# Mutating a minibinder against ribosomal protein L29

The target is 50S ribosomal protein L29 from Candidatus Peregrinibacteria.

Target sequence: MTKQTSIAELRRMQIKDLLGEIRAQEHTVSKLRLGVKLRKEKDTAKYRGEKRQLARMCTVLAEKQTEELPAQKPGSTVSVSQKSAAKHAHSPSKKS

Starting binder sequence: MSEIQRLKMHLYRAIATTNVAAGRAKRAGFSPRRTERRADRIYESLFDVMPELNRLEDRLDALAARAGGAHQ

Folding the sequences together gives this model.
Amino acid sequence: MTKQTSIAELRRMQIKDLLGEIRAQEHTVSKLRLGVKLRKEKDTAKYRGEKRQLARMCTVLAEKQTEELPAQKPGSTVSVSQKSAAKHAHSPSKKS
Amino acid sequence: MSEIQRLKMHLYRAIATTNVAAGRAKRAGFSPRRTERRADRIYESLFDVMPELNRLEDRLDALAARAGGAHQ
């Protein structure tokens, strides 16, 4: 069992914060990946563990987006999920 | 919204789906070792692409800033 941020902690994060943590985890994974490819990193189990942590974080992100709807954290409230059709997935509203 | 940003979100979703599917397969009695190996192969393929998408996203953002109405 890899000793990383627990799923409970990840679920307490806002989506914005979780995305930041995911990007940090991406960088960790990328450094280890490069080290493994250059044969400077011998601990492939660590690399594998960090990849799995990233997968958990992405899983939590997907759960948050489905359960809380993407529009909730920006102050936009969508309490109309009375029907699964309420989420048109219409707006790429993040047009960030 | 950039298609690159949309692809990145799809990659995160693919990672999540892979993780969920692997967990479900192991709970259903499929070999844990084989299941984890397959999941890892998928993660590796996704990680091959992620840095490139980040780089392309940065380039698109820079181009959009410069082309803010002066260039299409």

Every structure and binding outcome here comes from computation rather than experiment.

## The central contacts of the two helices

What happens when the starting binder takes serine in place of Ala16 and tyrosine in place of Glu44?

Result: Predicted binding is far weaker, so the starting design remains the running best. Ala16 on helix 1 rests against target Cys58 and Thr59. Glu44 on helix 2 forms salt bridges with target Arg33 and Lys51 and a hydrogen bond with target Tyr47. Tyrosine cannot supply that charge, but the mutant has no reliable pose to show which mutation does the harm.

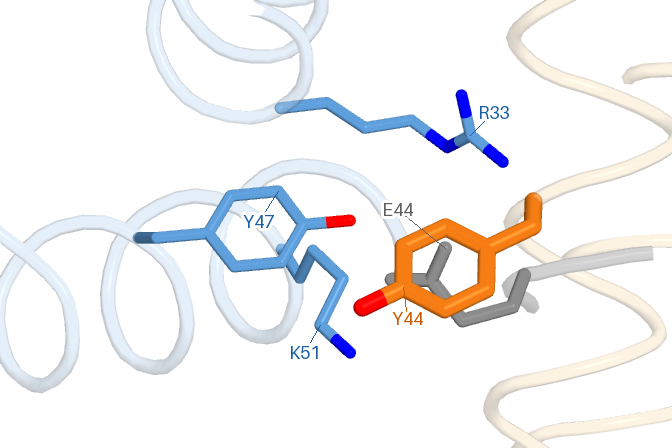
Tyrosine in place of Glu44 beside target Arg33, Tyr47 and Lys51, with the old side chain gray, the new one orange and target residues blue. Dashes in these pictures mark polar contacts in a single prediction; a bond that most other predictions lack is treated as absent in the text.

How does the binder fare with tyrosine in place of Phe47 and aspartate in place of Pro51?

Result: The modelled interface improves, and this mutant becomes the running best. Tyrosine keeps phenylalanine's packing against target Val29, Arg33, Lys51 and Leu54, adding a hydrogen bond to the Lys51 backbone. Where proline had no lasting contact, aspartate hydrogen-bonds to target Ser30 and pairs with Arg33. Binder Lys8 also gains a salt bridge to target Glu26. Either mutation could contribute.

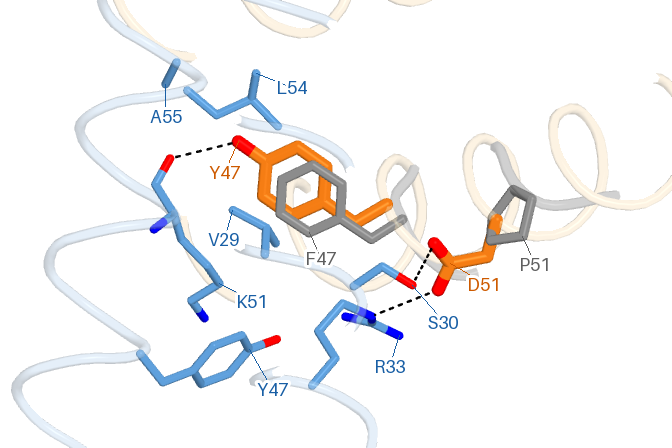
Tyrosine in place of Phe47 and aspartate in place of Pro51, with target Val29, Ser30, Arg33, Lys51 and Leu54.

What follows from phenylalanine in place of Tyr43 and lysine in place of Glu44?

Result: This mutant is expected to be a weaker binder and is set aside. Phenylalanine sits against target Ala55 as tyrosine did. Lysine, however, loses glutamate's bonds and only grazes target Arg33, while binder Tyr47 slips off target Val29 and Arg33. Reversing the charge beside basic residues is the likelier cause.

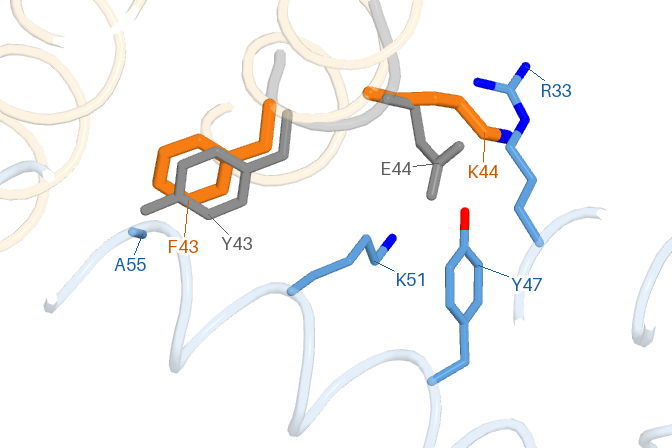
Lysine in place of Glu44 and phenylalanine in place of Tyr43, with target Arg33, Tyr47, Lys51 and Ala55.

What about valine in place of Asp48 and tyrosine in place of Glu57?

Result: The modelled interface deteriorates sharply, and the running best stands. In that design, Asp48 pairs with target Arg33 and Lys37, and Glu57 with target Arg23. Neutral side chains cannot make these salt bridges, which may explain why the mutant finds no dependable pose.

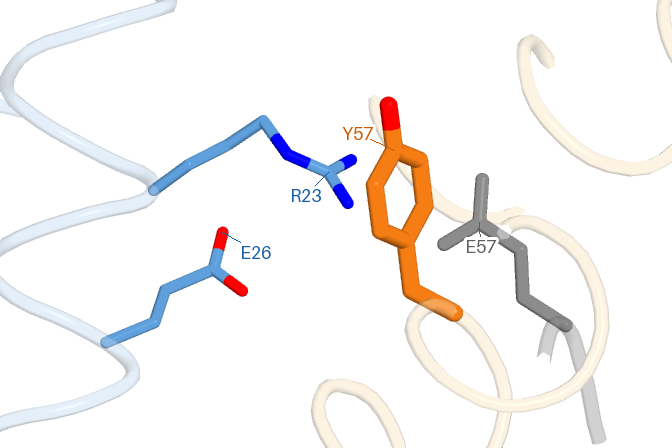
Tyrosine in place of Glu57 near target Arg23 and Glu26, with the mutant overlaid on the earlier design's pose.

How does the binder respond to leucine in place of Tyr47 and proline in place of Ala70?

Result: Predicted binding is stronger, and both mutations are carried forward. Leucine still packs against target Val29, Arg33 and Lys51, but gives up Leu54 and the backbone hydrogen bond. Binder Glu44 gains a backbone hydrogen bond with target Arg33, and binder Lys8 no longer crowds the like-charged target Arg23. Loop position 70 makes no stable contact either way. A smaller hydrophobe may let the helices settle better, though proline's role is not separated out.

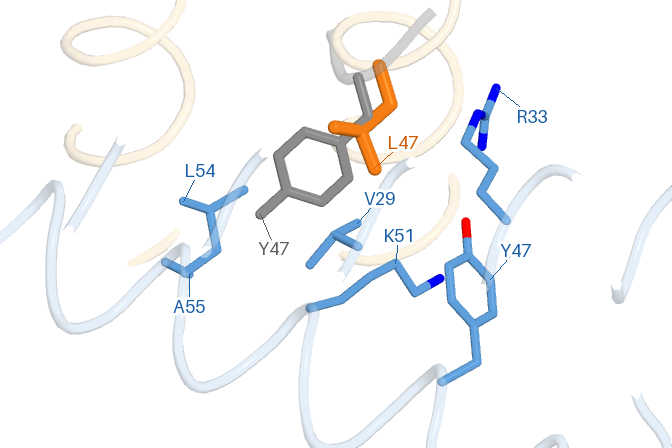
Leucine in place of Tyr47, with target Val29, Arg33, Lys51 and Leu54.

What is the effect of valine in place of Ala16 and lysine in place of Met50?

Result: Predicted binding is much weaker, and neither mutation is kept. Valine still meets target Cys58 and Thr59, and lysine lies against target Glu26 as methionine did. Yet binder Asn19 loses target Ala55 and Thr59, and binder Lys8 loses its salt bridge, although binder Tyr43 gains contact with target Lys51. The branched valine may push helix 1 out of position.

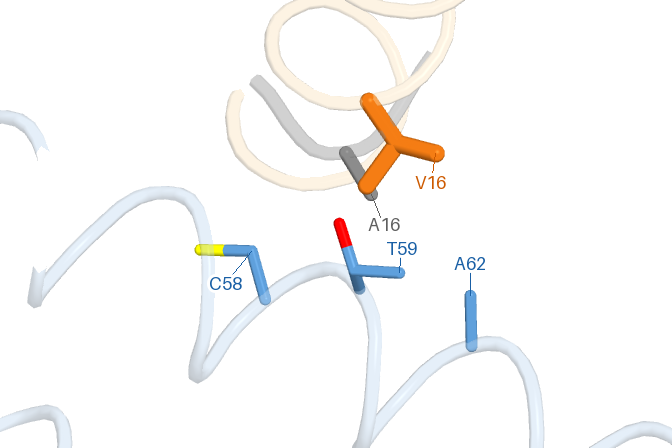
Valine in place of Ala16, with target Cys58, Thr59 and Ala62.

## Around the target's Arg23, Glu26 and Arg33

What comes of arginine in place of Lys8 and glutamate in place of the binder's Arg33?

Result: The mutant is expected to be a stronger binder and takes over as the running best. Arginine on helix 1 keeps the salt bridge to target Glu26 and packs against target Arg23 despite their shared charge. Binder Asn54 and Glu57 gain a hydrogen bond and a salt bridge, respectively, to that Arg23. Position 33 has no persistent contact before or after, though a more negative binder may suit this basic target.

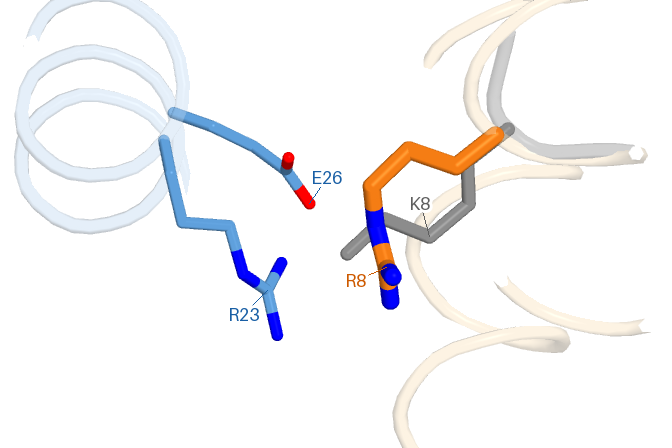
Arginine in place of Lys8, with target Arg23 and Glu26.

How do glutamate in place of Asp48 and valine in place of Asn54 affect the binder?

Result: The modelled interface deteriorates greatly, so the mutant is dropped. Glutamate keeps the charge but only brushes target Arg33, losing aspartate's salt bridges to Arg33 and Lys37. Valine hardly reaches target His27 and cannot replace asparagine's hydrogen bonds to target Arg23 and Glu26. Side-chain length and polarity may both matter here.

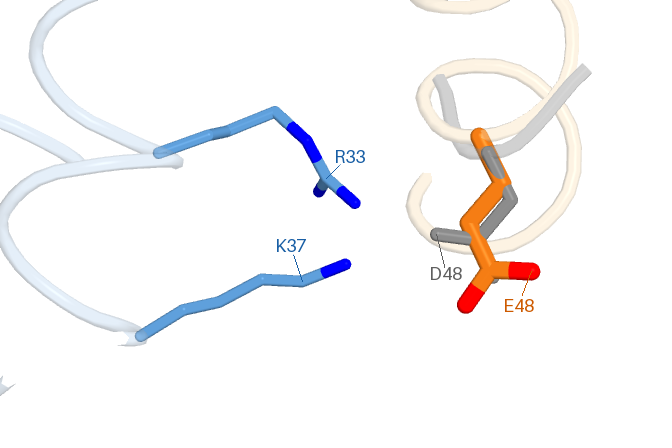
Glutamate in place of Asp48, with target Arg33 and Lys37.

What if the binder has arginine in place of Leu47 and tyrosine in place of Asp51?

Result: Predicted binding is weaker, leaving the running best unchanged. Arginine packs against target Val29 and Arg33 but loses Lys51. Tyrosine forfeits aspartate's salt bridge to target Arg33 and finds no regular partner. Binder Asp48 also loses target Lys37, and binder Asn54 loses target Arg23. Adding positive charge while removing negative charge probably suits this basic patch poorly.

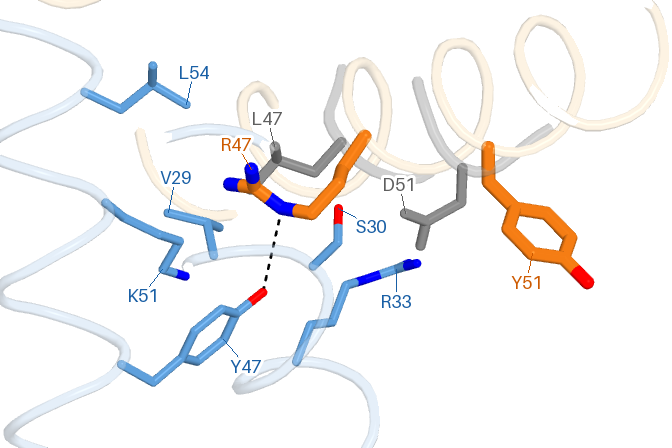
Arginine in place of Leu47 and tyrosine in place of Asp51, with target Val29, Ser30, Arg33 and Lys51.

## Packing and polar contacts along both helices

What happens with methionine in place of Tyr12 and tyrosine in place of Asn19?

Result: This is expected to be a far weaker binder, and it is discarded. Tyr12 covers target Leu19, Ile22, Cys58 and Leu61 and hydrogen-bonds to Glu26, whereas methionine retains only Ile22 and Cys58. Tyrosine at 19 still touches target Ala55 but lacks asparagine's hydrogen bond to Thr59. New contacts from binder Tyr43 apparently cannot offset the looser helix 1.

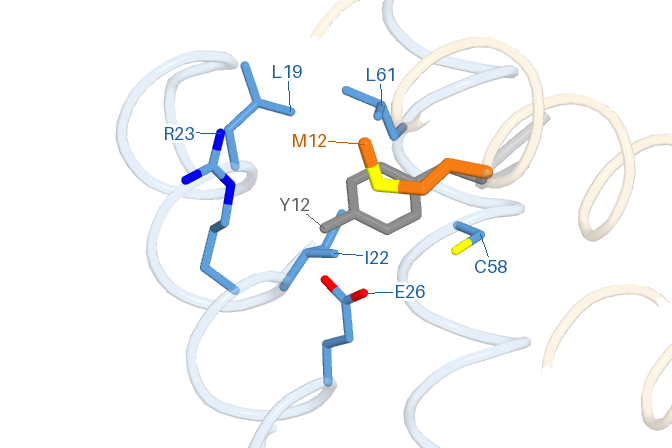
Methionine in place of Tyr12, with target Leu19, Ile22, Glu26, Cys58 and Leu61.

How does the binder do with tyrosine in place of Arg8 and glutamine in place of Asn19?

Result: Predicted binding is considerably weaker, and the running best holds. Tyrosine hydrogen-bonds to target Arg23 but loses arginine's packing there and its salt bridge to Glu26. Glutamine stays against target Ala55 but misses the hydrogen bond to Thr59, suggesting that the same amide on a longer side chain is poorly placed.

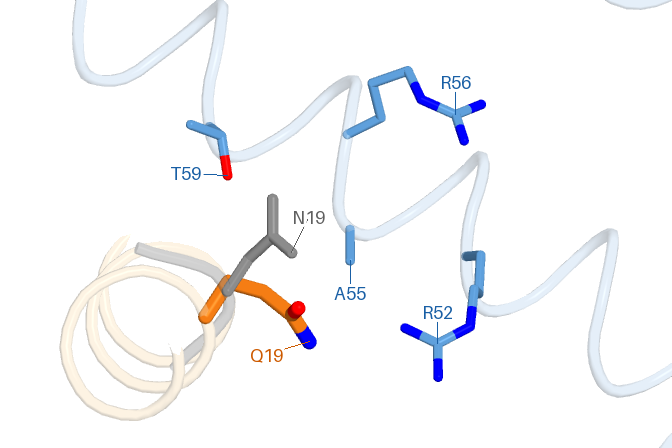
Glutamine in place of Asn19, with target Arg52, Ala55, Arg56 and Thr59.

What is the outcome of glutamate in place of Leu47 and glutamine in place of Glu57?

Result: The modelled interface deteriorates, and the mutant is not kept. Glutamate at 47 stays against target Arg33 and Lys51, gaining a salt bridge to Arg33 and a hydrogen bond to target Tyr47, but it leaves Val29. Glutamine loses Glu57's salt bridge to target Arg23, and binder Asn54 loses that partner too. The new polar bonds seem not to repay these combined losses.

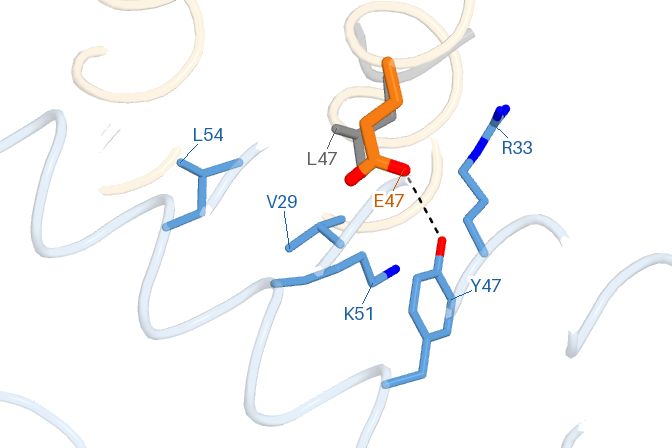
Glutamate in place of Leu47, with target Val29, Arg33, Tyr47 and Lys51.

What do methionine in place of Arg8 and tyrosine in place of Asp40 do?

Result: Predicted binding is much weaker, so both mutations are left behind. Methionine only skims target Arg23 and Glu26, where arginine packed and formed a salt bridge. On helix 2, tyrosine replaces aspartate's salt bridge to target Lys51 with a hydrogen bond. Binder Tyr12 and Tyr43 gain contacts while Glu44 and Asn54 lose some. The missing charge pairs are a plausible cause.

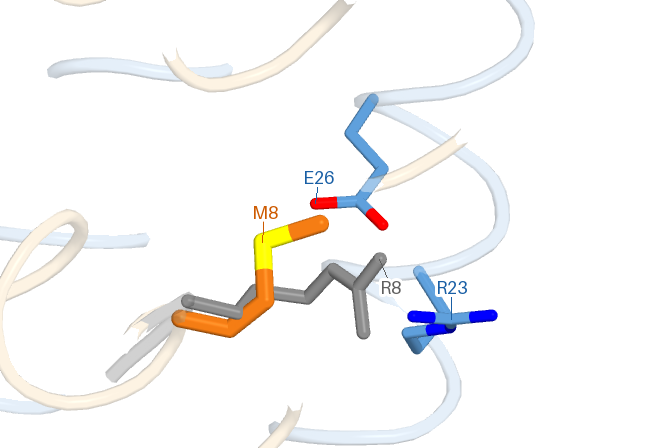
Methionine in place of Arg8, with target Arg23 and Glu26.

How does the binder fare with arginine in place of Asn19 and alanine in place of Glu44?

Result: The modelled interface deteriorates markedly, and the running best stays. Arginine packs against target Ala55 and Arg56, but loses the Thr59 hydrogen bond and brings its charge close to Arg56. Alanine has only a glancing contact with target Arg33, abandoning glutamate's bonds to target Arg33, Tyr47 and Lys51. Either change could be costly.

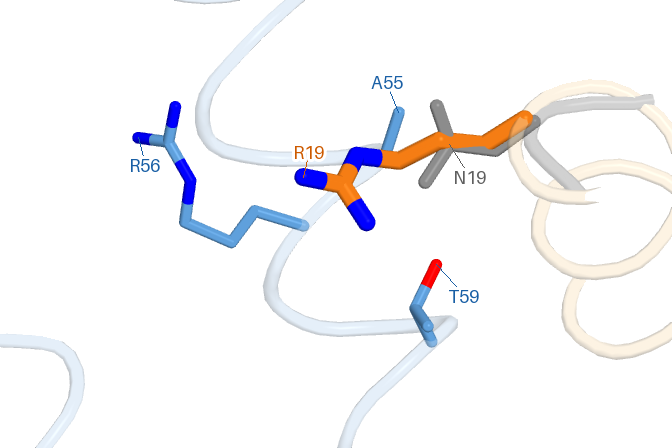
Arginine in place of Asn19 near target Ala55, Arg56 and Thr59, with the old binder overlaid on the new pose.

What follows from isoleucine in place of Arg8 and isoleucine in place of Ala16?

Result: The mutant is expected to be a much weaker binder and is not taken forward. Its pose is too uncertain to read. Isoleucine cannot reproduce arginine's salt bridge to target Glu26, and it may be too bulky where alanine meets target Cys58 and Thr59.

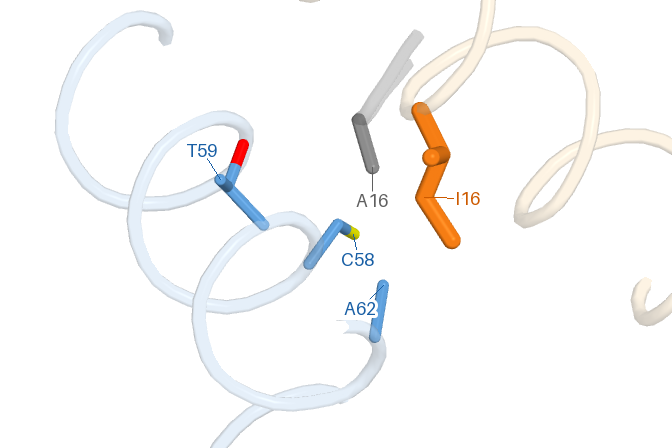
Isoleucine in place of Ala16, with target Cys58, Thr59 and Ala62.

What about glutamate in place of Arg8 and lysine in place of Arg13?

Result: Predicted binding is far weaker, and the running best is retained. No trustworthy pose emerges. Glutamate would face the like-charged target Glu26 that arginine paired with, and lysine may not preserve Arg13's hydrogen bond to target Gln65.

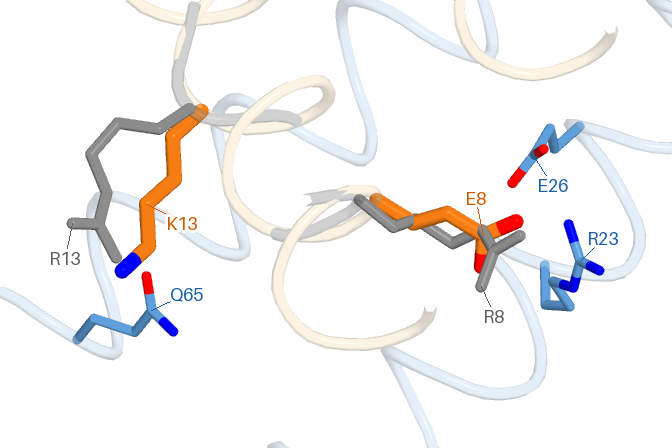
Glutamate in place of Arg8 and lysine in place of Arg13 near target Arg23, Glu26 and Gln65, with the mutant overlaid on the earlier design's pose.

## The interface as a whole

The overall best design carries Arg8, Glu33, Leu47, Asp51 and Pro70. It has a confidently modelled interface and is expected to be a far stronger binder than the starting design.

Final binder sequence: MSEIQRLRMHLYRAIATTNVAAGRAKRAGFSPERTERRADRIYESLLDVMDELNRLEDRLDALAARAGGPHQ

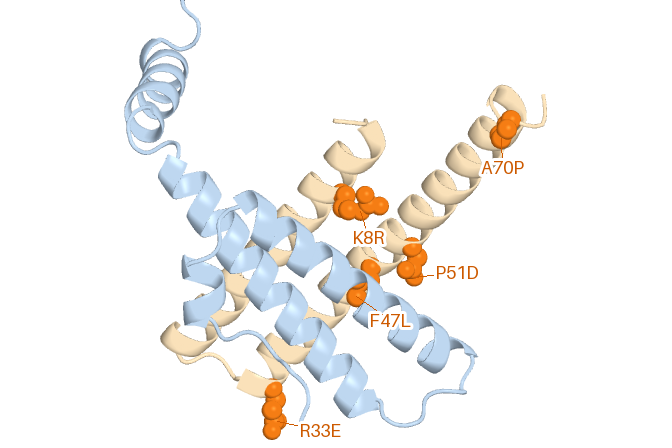
The final complex, with the target pale blue, the binder pale orange and side chains that differ from the start as orange spheres.

Because the mutations come in pairs, preferences at single positions are inferences. On helix 1, the predictions favor arginine at 8 for target Glu26, tyrosine at 12 across the hydrophobic patch, a small alanine at 16 against target Cys58 and Thr59, and asparagine at 19 for the Thr59 hydrogen bond.

On helix 2, they favor leucine at 47 against target Val29, surrounded by Asp40, Glu44, Asp48 and Asp51 facing the target's basic Arg33, Lys37 and Lys51. Further along, Asn54 and Glu57 supply polar partners for target Arg23.

The predictions argue against neutralizing or reversing these charges, enlarging Ala16, or putting a charge at 47. Even lengthening Asn19 or Asp48 loses bonds, so reach appears to matter alongside chemistry.